Ranking minibinder variants against bacterial ribonuclease P protein

The starting design is a 67-residue, three-helix minibinder that lies against the protein component of bacterial ribonuclease P, mainly through its third helix. Every structure and effect on binding described here comes from computation rather than experiment.

Target sequence: MKPCSFTKKERLLKKQDFIEAVSKGRRFRTKNFTIFIKQNDRGIKRLGLSVSRKVGTAVKRNRIKRLIREFFRQNKEMFPASSDISISVRYGYSPAGLSEPARELAEFLTRLKSITNGG

Starting binder: MEEAYDRIARRLREPGATRAAVRDGARIAEDLLRNVDDDDEDALQDIESFLVEVLNEFEEKFGEELQ

Predicted starting complex, target first:
Amino acid sequence: MKPCSFTKKERLLKKQDFIEAVSKGRRFRTKNFTIFIKQNDRGIKRLGLSVSRKVGTAVKRNRIKRLIREFFRQNKEMFPASSDISISVRYGYSPAGLSEPARELAEFLTRLKSITNGG
Amino acid sequence: MEEAYDRIARRLREPGATRAAVRDGARIAEDLLRNVDDDDEDALQDIESFLVEVLNEFEEKFGEELQ
């Protein structure tokens, strides 16, 4: 069984890619995230994260990033194909526990999948 | 110490902020993003988050997405 992986080319690293996702992508809001999804021509799924210093300490921010990257790595099939996904954490976000970001994202992706069945 | 864009974000959340003021905030965020050092990840994420908050605030105040 091939485990979940998150390679360098699956990272949405450049600010131009962020700008493209925000300006040309579809925007979705959940309780604690703003998510932009833009179709790409790369045949892969790329993830970018924006976690402001206003969210908390470096330790807290890195933990949030790690949790979301782990979720992406383990649940790639839930994310839309050939897409750039940019996830921004709202100011004032304070997760109660380690599973809370994963639960919120899973619920969002399940709903997104049902909407995009025809596409 | 508070960054300049943090003060801007706070003003845009005030009830009296106009549609034009919020749009100017997005323009400011794009300009800041264009000028930030690509290697300064903390600044990049702060400015990216600022832009997203401006877009969210626009939708919340005016019931529509900012173009």

Helix 3 runs from the target's Arg53, Arg61 and Lys65, across strand residues Ser50, Thr34 and Phe36, to its Arg27. The end of helix 2 and the following loop meet the target helix carrying Lys15, Phe18 and Ile19. Each variant is built on and compared with the current lead, initially this design.

Binder Asp38 forms a salt bridge with target Lys15, while Glu60 has no steady partner. Is there any binding benefit from Asp38 to Glu with Glu60 to Asp? Yes, a large predicted benefit, and this becomes the current lead. The longer Glu38 rests against Lys15 and hydrogen-bonds to its backbone, while Asp60 pairs with target Arg29. Either gain may outweigh binder Ser49 losing contact with target Ser52.

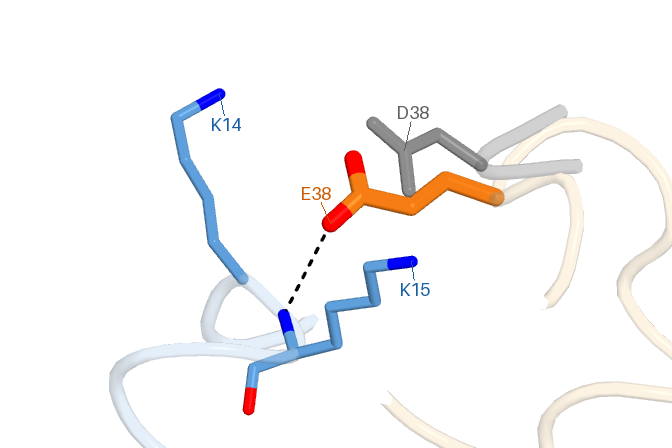
Asp38 to Glu, with the old side chain gray, the new one orange, and target Lys14 and Lys15 blue. Here and below, any dashes link polar atoms that lie close in one sampled model; only those that persist from model to model count as bonds in the text.

Binder Glu48 touches target Phe18 and hydrogen-bonds to Ser50; Asn56 bonds to target Arg27 and Thr34. Do Glu48 to Phe and Asn56 to Asp make the binder stickier? No, far less sticky in the prediction. Asp56 gains salt bridges and Phe48 reaches target Val22, but the Ser50 bond disappears and binder Leu33 leaves Phe18. Those losses may dominate.

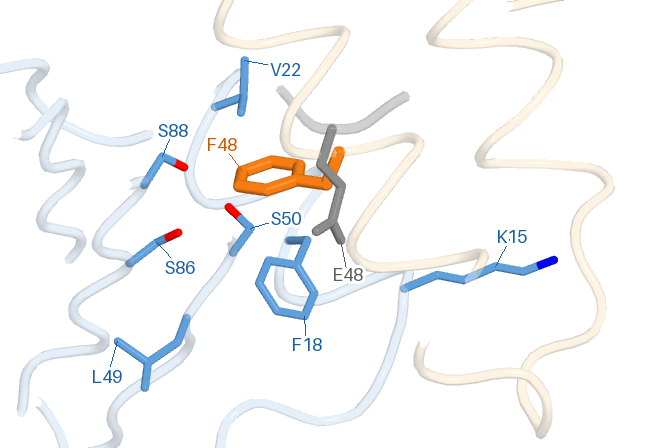
Glu48 to Phe, near target Phe18, Val22 and Ser50.

Binder Glu41 sits near the like-charged target Glu10. How would binding shift with Glu41 to Asp plus Glu48 to Leu, again replacing the partner of target Ser50? It would likely weaken greatly. Asp41 avoids the like charge, but Leu48, though still touching target Phe18, cannot hydrogen-bond to Ser50. This suggests that position 48 needs a polar tip.

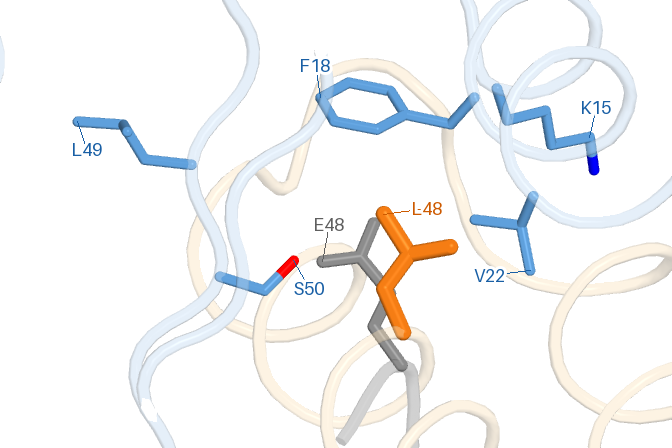
Glu48 to Leu, beside target Phe18 and Ser50.

Binder Leu55 leans on target Phe36, and Glu59 pairs with target Arg27 and Arg29. If only improved binding counts, does Leu55 to Phe with Glu59 to Ile qualify? It doesn't; predicted binding falls sharply. The binder cannot be placed reliably, so crowding at 55 and lost charge at 59 are only possible explanations.

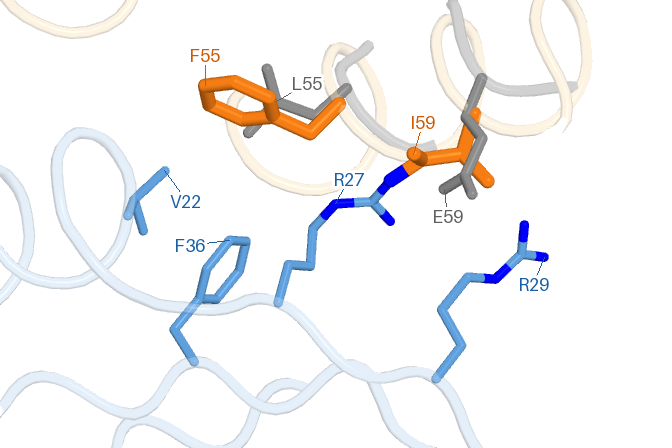
Leu55 to Phe and Glu59 to Ile, with target Arg27, Arg29 and Phe36.

Neither Asp24 nor Phe58 of the binder steadily touches the target. Do Asp24 to Ala and Phe58 to Tyr give a better, worse or equivalent binder? A better one, as computed, and both substitutions join the current lead. The new residues make no lasting contact either, so the interface does not explain the gain.

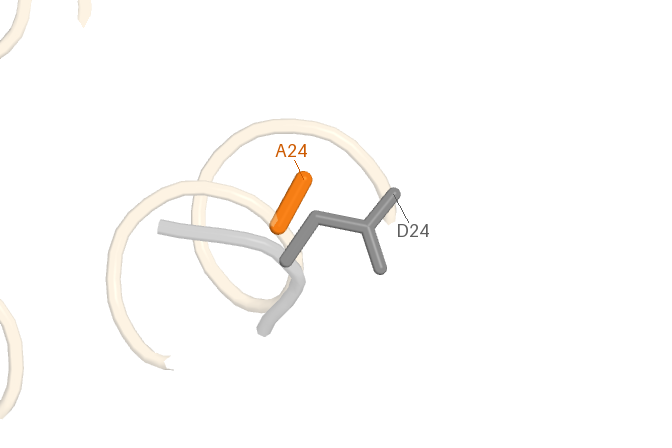
Asp24 to Ala, with no target residue near enough to draw.

Binder Val52 nestles among target Thr34, Phe36 and Ser88, while Glu41 now lacks a steady partner. Is there any benefit from Glu41 to Trp with Val52 to Leu? None; the pair is a large predicted liability. No dependable bound arrangement emerges. Leucine may overfill the valine's site, though the tryptophan could also be responsible.

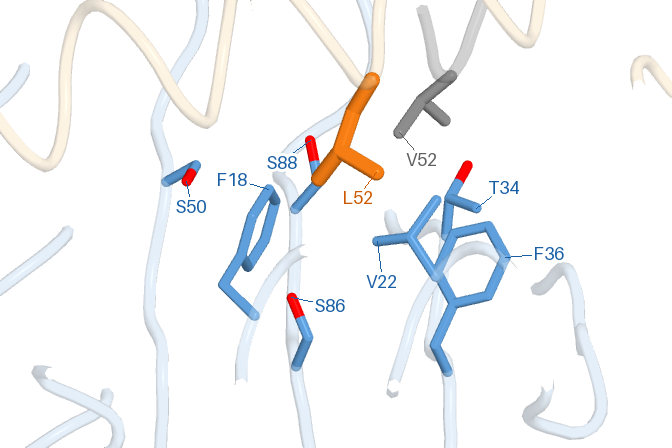
Val52 to Leu, among target Phe18, Thr34, Phe36 and Ser88.

Binder Asp42 touches target Arg53 and pairs with Arg61; Asn56 touches target Arg29 and bonds to Thr34. Do Asp42 to Glu and Asn56 to Asp make the binder stickier? No, it is modelled as about equally sticky, and the current lead stays. Glu42 keeps the same partners, while Asp56 adds salt bridges to target Arg27, Arg29 and Arg90. Such pairs may barely repay the cost of shedding water.

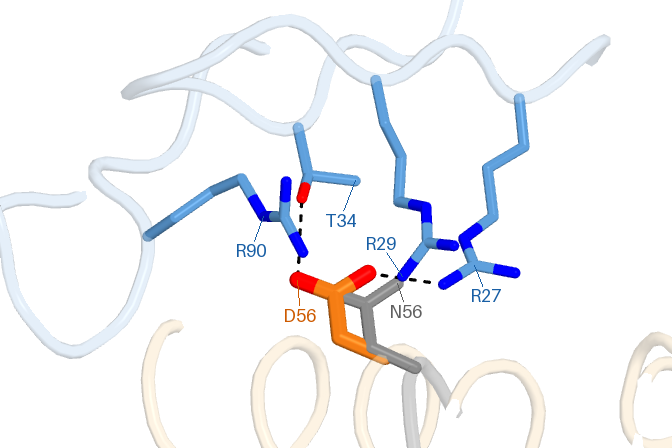
Asn56 to Asp, with target Arg27, Arg29, Thr34 and Arg90.

Binder Val36 bonds to target Lys15 through its backbone, and Ala43 grazes target Arg53. How would binding shift with Val36 to Glu and Ala43 to Leu? It would probably weaken a great deal. Glu36 keeps the backbone bond and Leu43 still only grazes Arg53, leaving the drop unexplained by contacts.

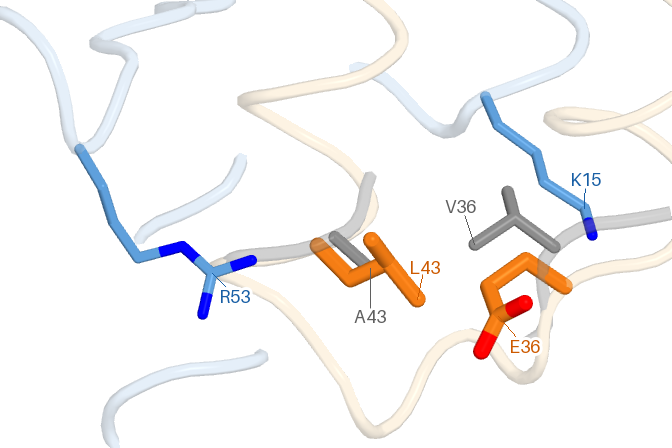
Val36 to Glu and Ala43 to Leu, with target Lys15 and Arg53.

Binder Asp46 hydrogen-bonds to target Ser52 and holds Arg53 by both backbone and charge; Ser49 skims the surface nearby. Does Asp46 to Val with Ser49 to Leu qualify as an improvement? It doesn't; expected binding drops steeply. Leu49 settles against target Ser50 and Ser52, but Val46 has no stable contact. The added packing probably cannot replace the aspartate's polar network.

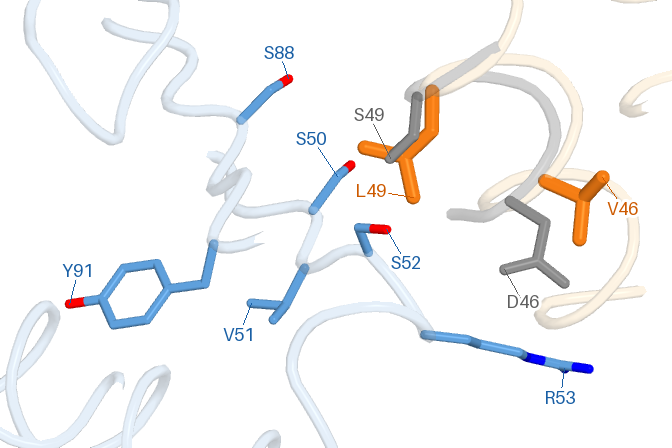
Ser49 to Leu and Asp46 to Val, near target Ser50, Ser52 and Arg53.

Binder Leu33 lies against target Lys15, Phe18 and Ile19, and Asp42 pairs with target Arg61. Is a variant with Leu33 to Asp and Asp42 to Tyr better, worse or equivalent? Far worse, by prediction, with no trustworthy placement on the target. Putting charge on a hydrophobic patch and removing an acid beside arginines could each contribute.

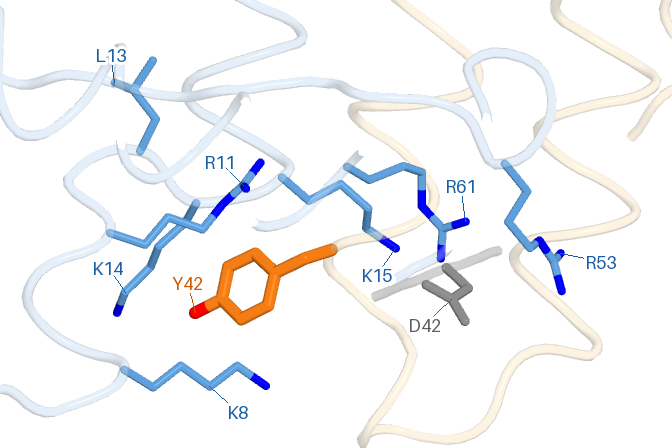
Asp42 to Tyr, laid onto the earlier design's pose, near target Arg53 and Arg61.

Binder Leu44 rests on target Lys15, and Glu53 touches and hydrogen-bonds to target Tyr91. Does any benefit come from Leu44 to Glu with Glu53 to Ile? None; they are a major computed liability. Ile53 touches Tyr91 without the bond, Glu44 hardly reaches Lys15, and binder Leu33, Arg34 and Glu38 lose their hydrogen bonds to that lysine. A loosened hold there is a plausible cause.

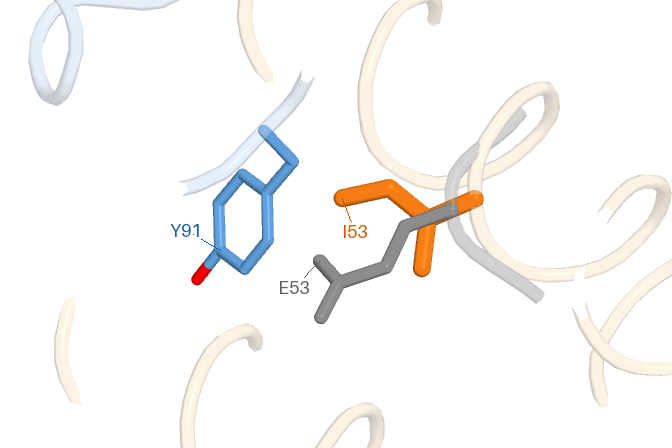
Glu53 to Ile, beside target Tyr91.

Do Leu33 to Thr and Glu53 to Tyr, at those same contacts with the target's Lys15 helix and Tyr91, make the binder stickier? No, less sticky in the model. Thr33 still touches target Phe18 and Ile19 but releases Lys15, as does binder Leu44, and Tyr53 only brushes Tyr91. Both sites appear to fit less closely.

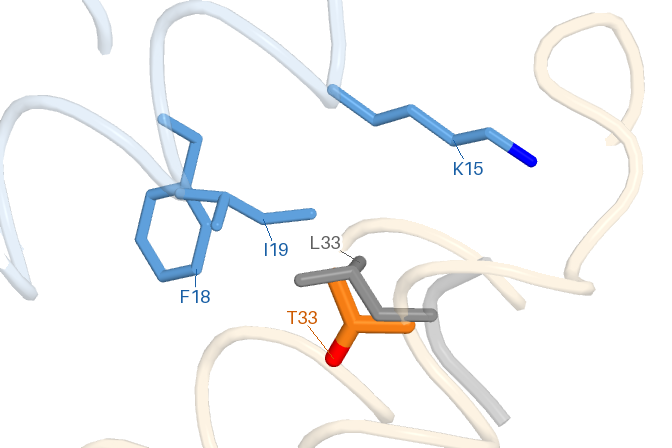
Leu33 to Thr, with target Lys15, Phe18 and Ile19.

Binder Leu55 contacts target Phe36, while Glu65 just reaches target Arg27. How would binding shift with Leu55 to Lys and Glu65 to Lys? It would likely weaken. Lys55 trades Phe36 for target Val22, Lys65 stays marginal, and binder Glu59 loses its salt bridge to target Arg29. Added positive charge probably suits this arginine-rich edge poorly.

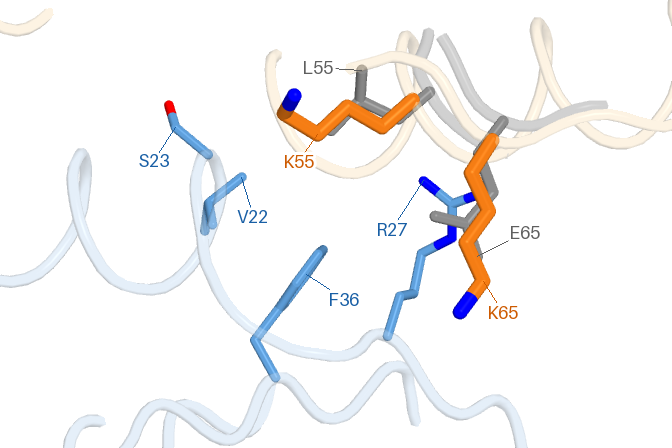
Leu55 to Lys and Glu65 to Lys, near target Val22, Arg27 and Phe36.

Binder Asp42 pairs with target Arg61, and Glu48 bonds to target Ser50. Does Asp42 to Glu with Glu48 to Phe earn a place by improving binding? It doesn't; predicted binding is much lower. Glu42 pairs with target Arg53 instead, and Phe48 lies against target Phe18, Val22, Phe36 and Ser50. As with the other hydrophobic replacements at 48, the Ser50 hydrogen bond goes and binder Leu33 leaves Phe18, suggesting a shared cause.

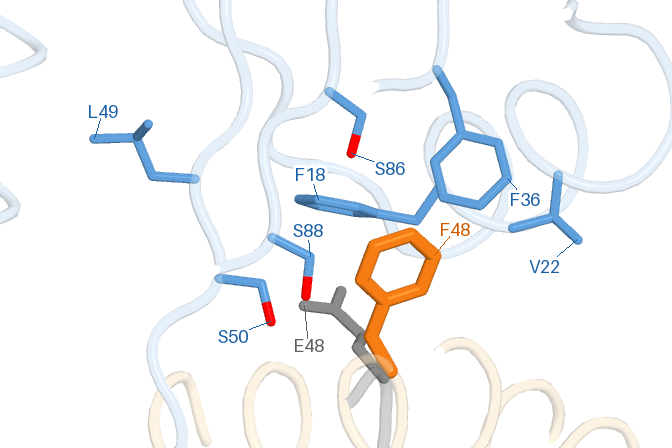
Glu48 to Phe, among target Phe18, Val22, Phe36 and Ser50.

Binder Val52 sits on the target's strands, where Asn56 bonds to target Thr34. Do Val52 to Met and Asn56 to Trp make a better, worse or equivalent binder? A much worse one, as modelled. Met52 adds contact with target Phe18, and Trp56 spreads over target Arg29, Thr30 and Arg90 but lacks the Thr34 bond. This surface may prefer compact side chains.

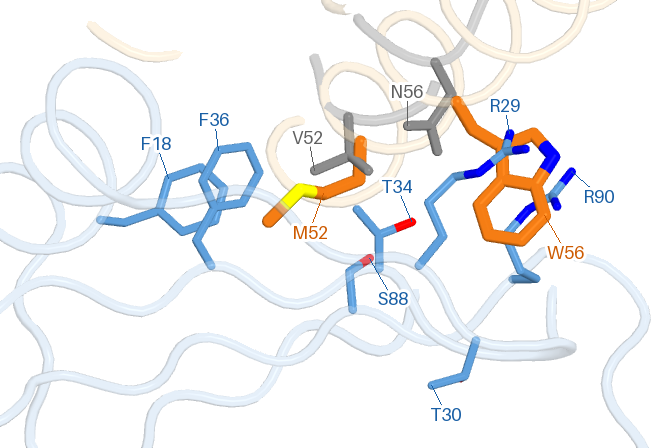
Val52 to Met and Asn56 to Trp, with target Phe18, Arg29, Thr34 and Arg90.

Binder Asp46 grips target Ser52 and Arg53, and Glu59 pairs with target Arg27 and Arg29. Is there any benefit from Asp46 to Leu with Glu59 to Trp? None; a heavy penalty is predicted. Leu46 scarcely meets Arg53, Trp59 lies against target Arg27 and Phe36, and binder Asp42 loses its partners. Missing salt bridges at both ends of helix 3 are the likely cost.

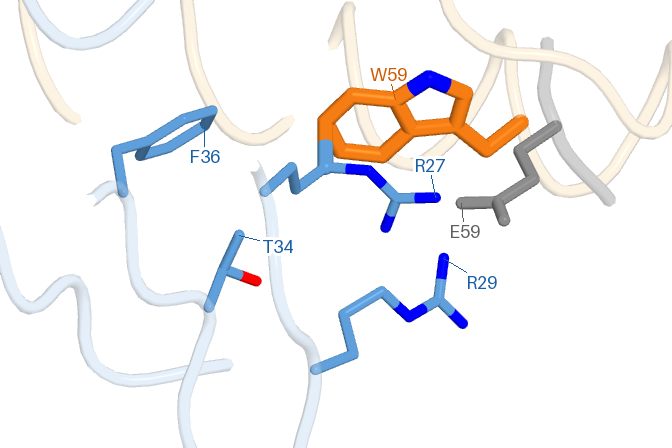
Glu59 to Trp, near target Arg27, Arg29 and Phe36.

Binder Glu2 and Glu57 have no consistent contact with the target. Do Glu2 to Leu and Glu57 to Ile make the binder stickier? Yes, stickier by prediction, and both pass into the current lead. Leu2, on helix 1, now lies against target Arg53, while Ile57 remains without a partner. Arginine's long side chain offers a packing surface that may explain the gain, though neither substitution is tested alone.

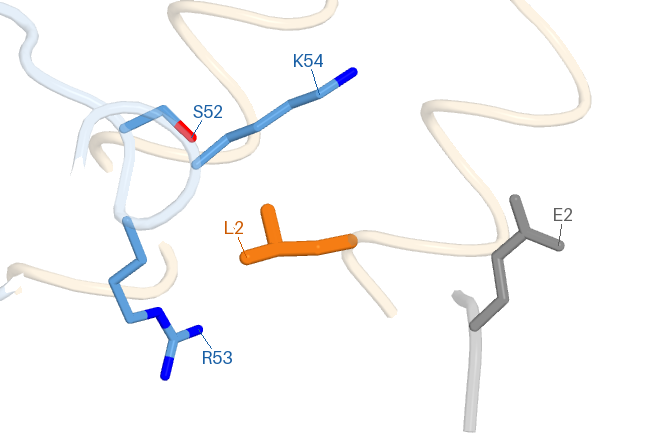
Glu2 to Leu, with the old binder laid onto the new pose, near target Ser52, Arg53 and Lys54.

Binder Gln45 hydrogen-bonds to target Lys65 and the Val51 backbone, while the backbone of binder Val36 bonds to target Lys15. How would binding shift with Val36 to Trp and Gln45 to Thr? It would likely weaken. Thr45 touches target Ser50 and Val51 but seems too short for glutamine's bonds. Trp36 keeps its backbone bond, yet binder Glu38 and Leu44 let go of Lys15, so either substitution could matter.

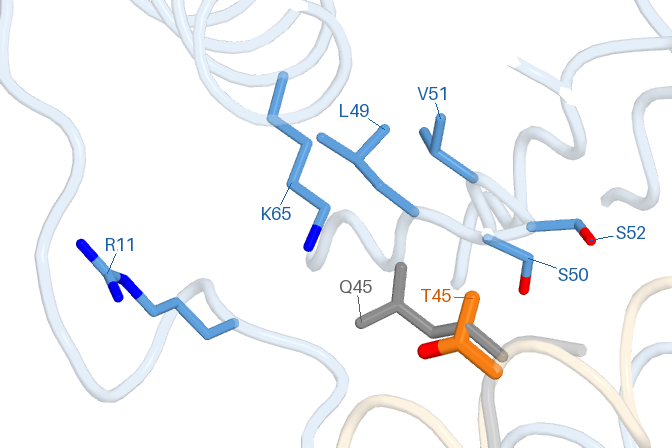
Gln45 to Thr, with target Ser50, Val51 and Lys65.

The best design overall carries Glu2 to Leu, Asp24 to Ala, Asp38 to Glu, Glu57 to Ile, Phe58 to Tyr and Glu60 to Asp. It is predicted to bind far better than the start, with a confidently modelled interface.

Final binder: MLEAYDRIARRLREPGATRAAVRAGARIAEDLLRNVDEDDEDALQDIESFLVEVLNIYEDKFGEELQ

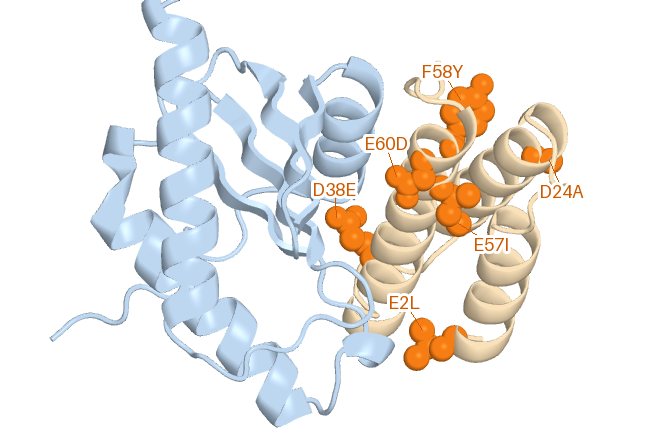
The whole final complex, with the target pale blue, the binder pale orange and side chains that differ from the start as orange spheres.

The predictions favor a binder that meets this basic target with well-placed acids: Asp42 and Asp46 at target Arg61 and Arg53, Glu59 and Asp60 at the target's Arg27 and Arg29 edge, and Glu38 at target Lys15. They also favor hydrogen-bonding side chains along helix 3, with Gln45 reaching target Val51 and Lys65, Glu48 reaching target Ser50, and Asn or Asp at 56 reaching target Thr34.

Moderately sized hydrophobic residues complete the modelled fit: Leu33 and Leu44 at the target's Lys15 helix, Val52 and Leu55 over its strands, and perhaps Leu2 against its Arg53. Because the substitutions come in pairs, these preferences are inferences. The predictions argue against trading polar anchors for hydrophobic bulk, enlarging Val52, or putting charge in place of the interface leucines, even when new contacts appear.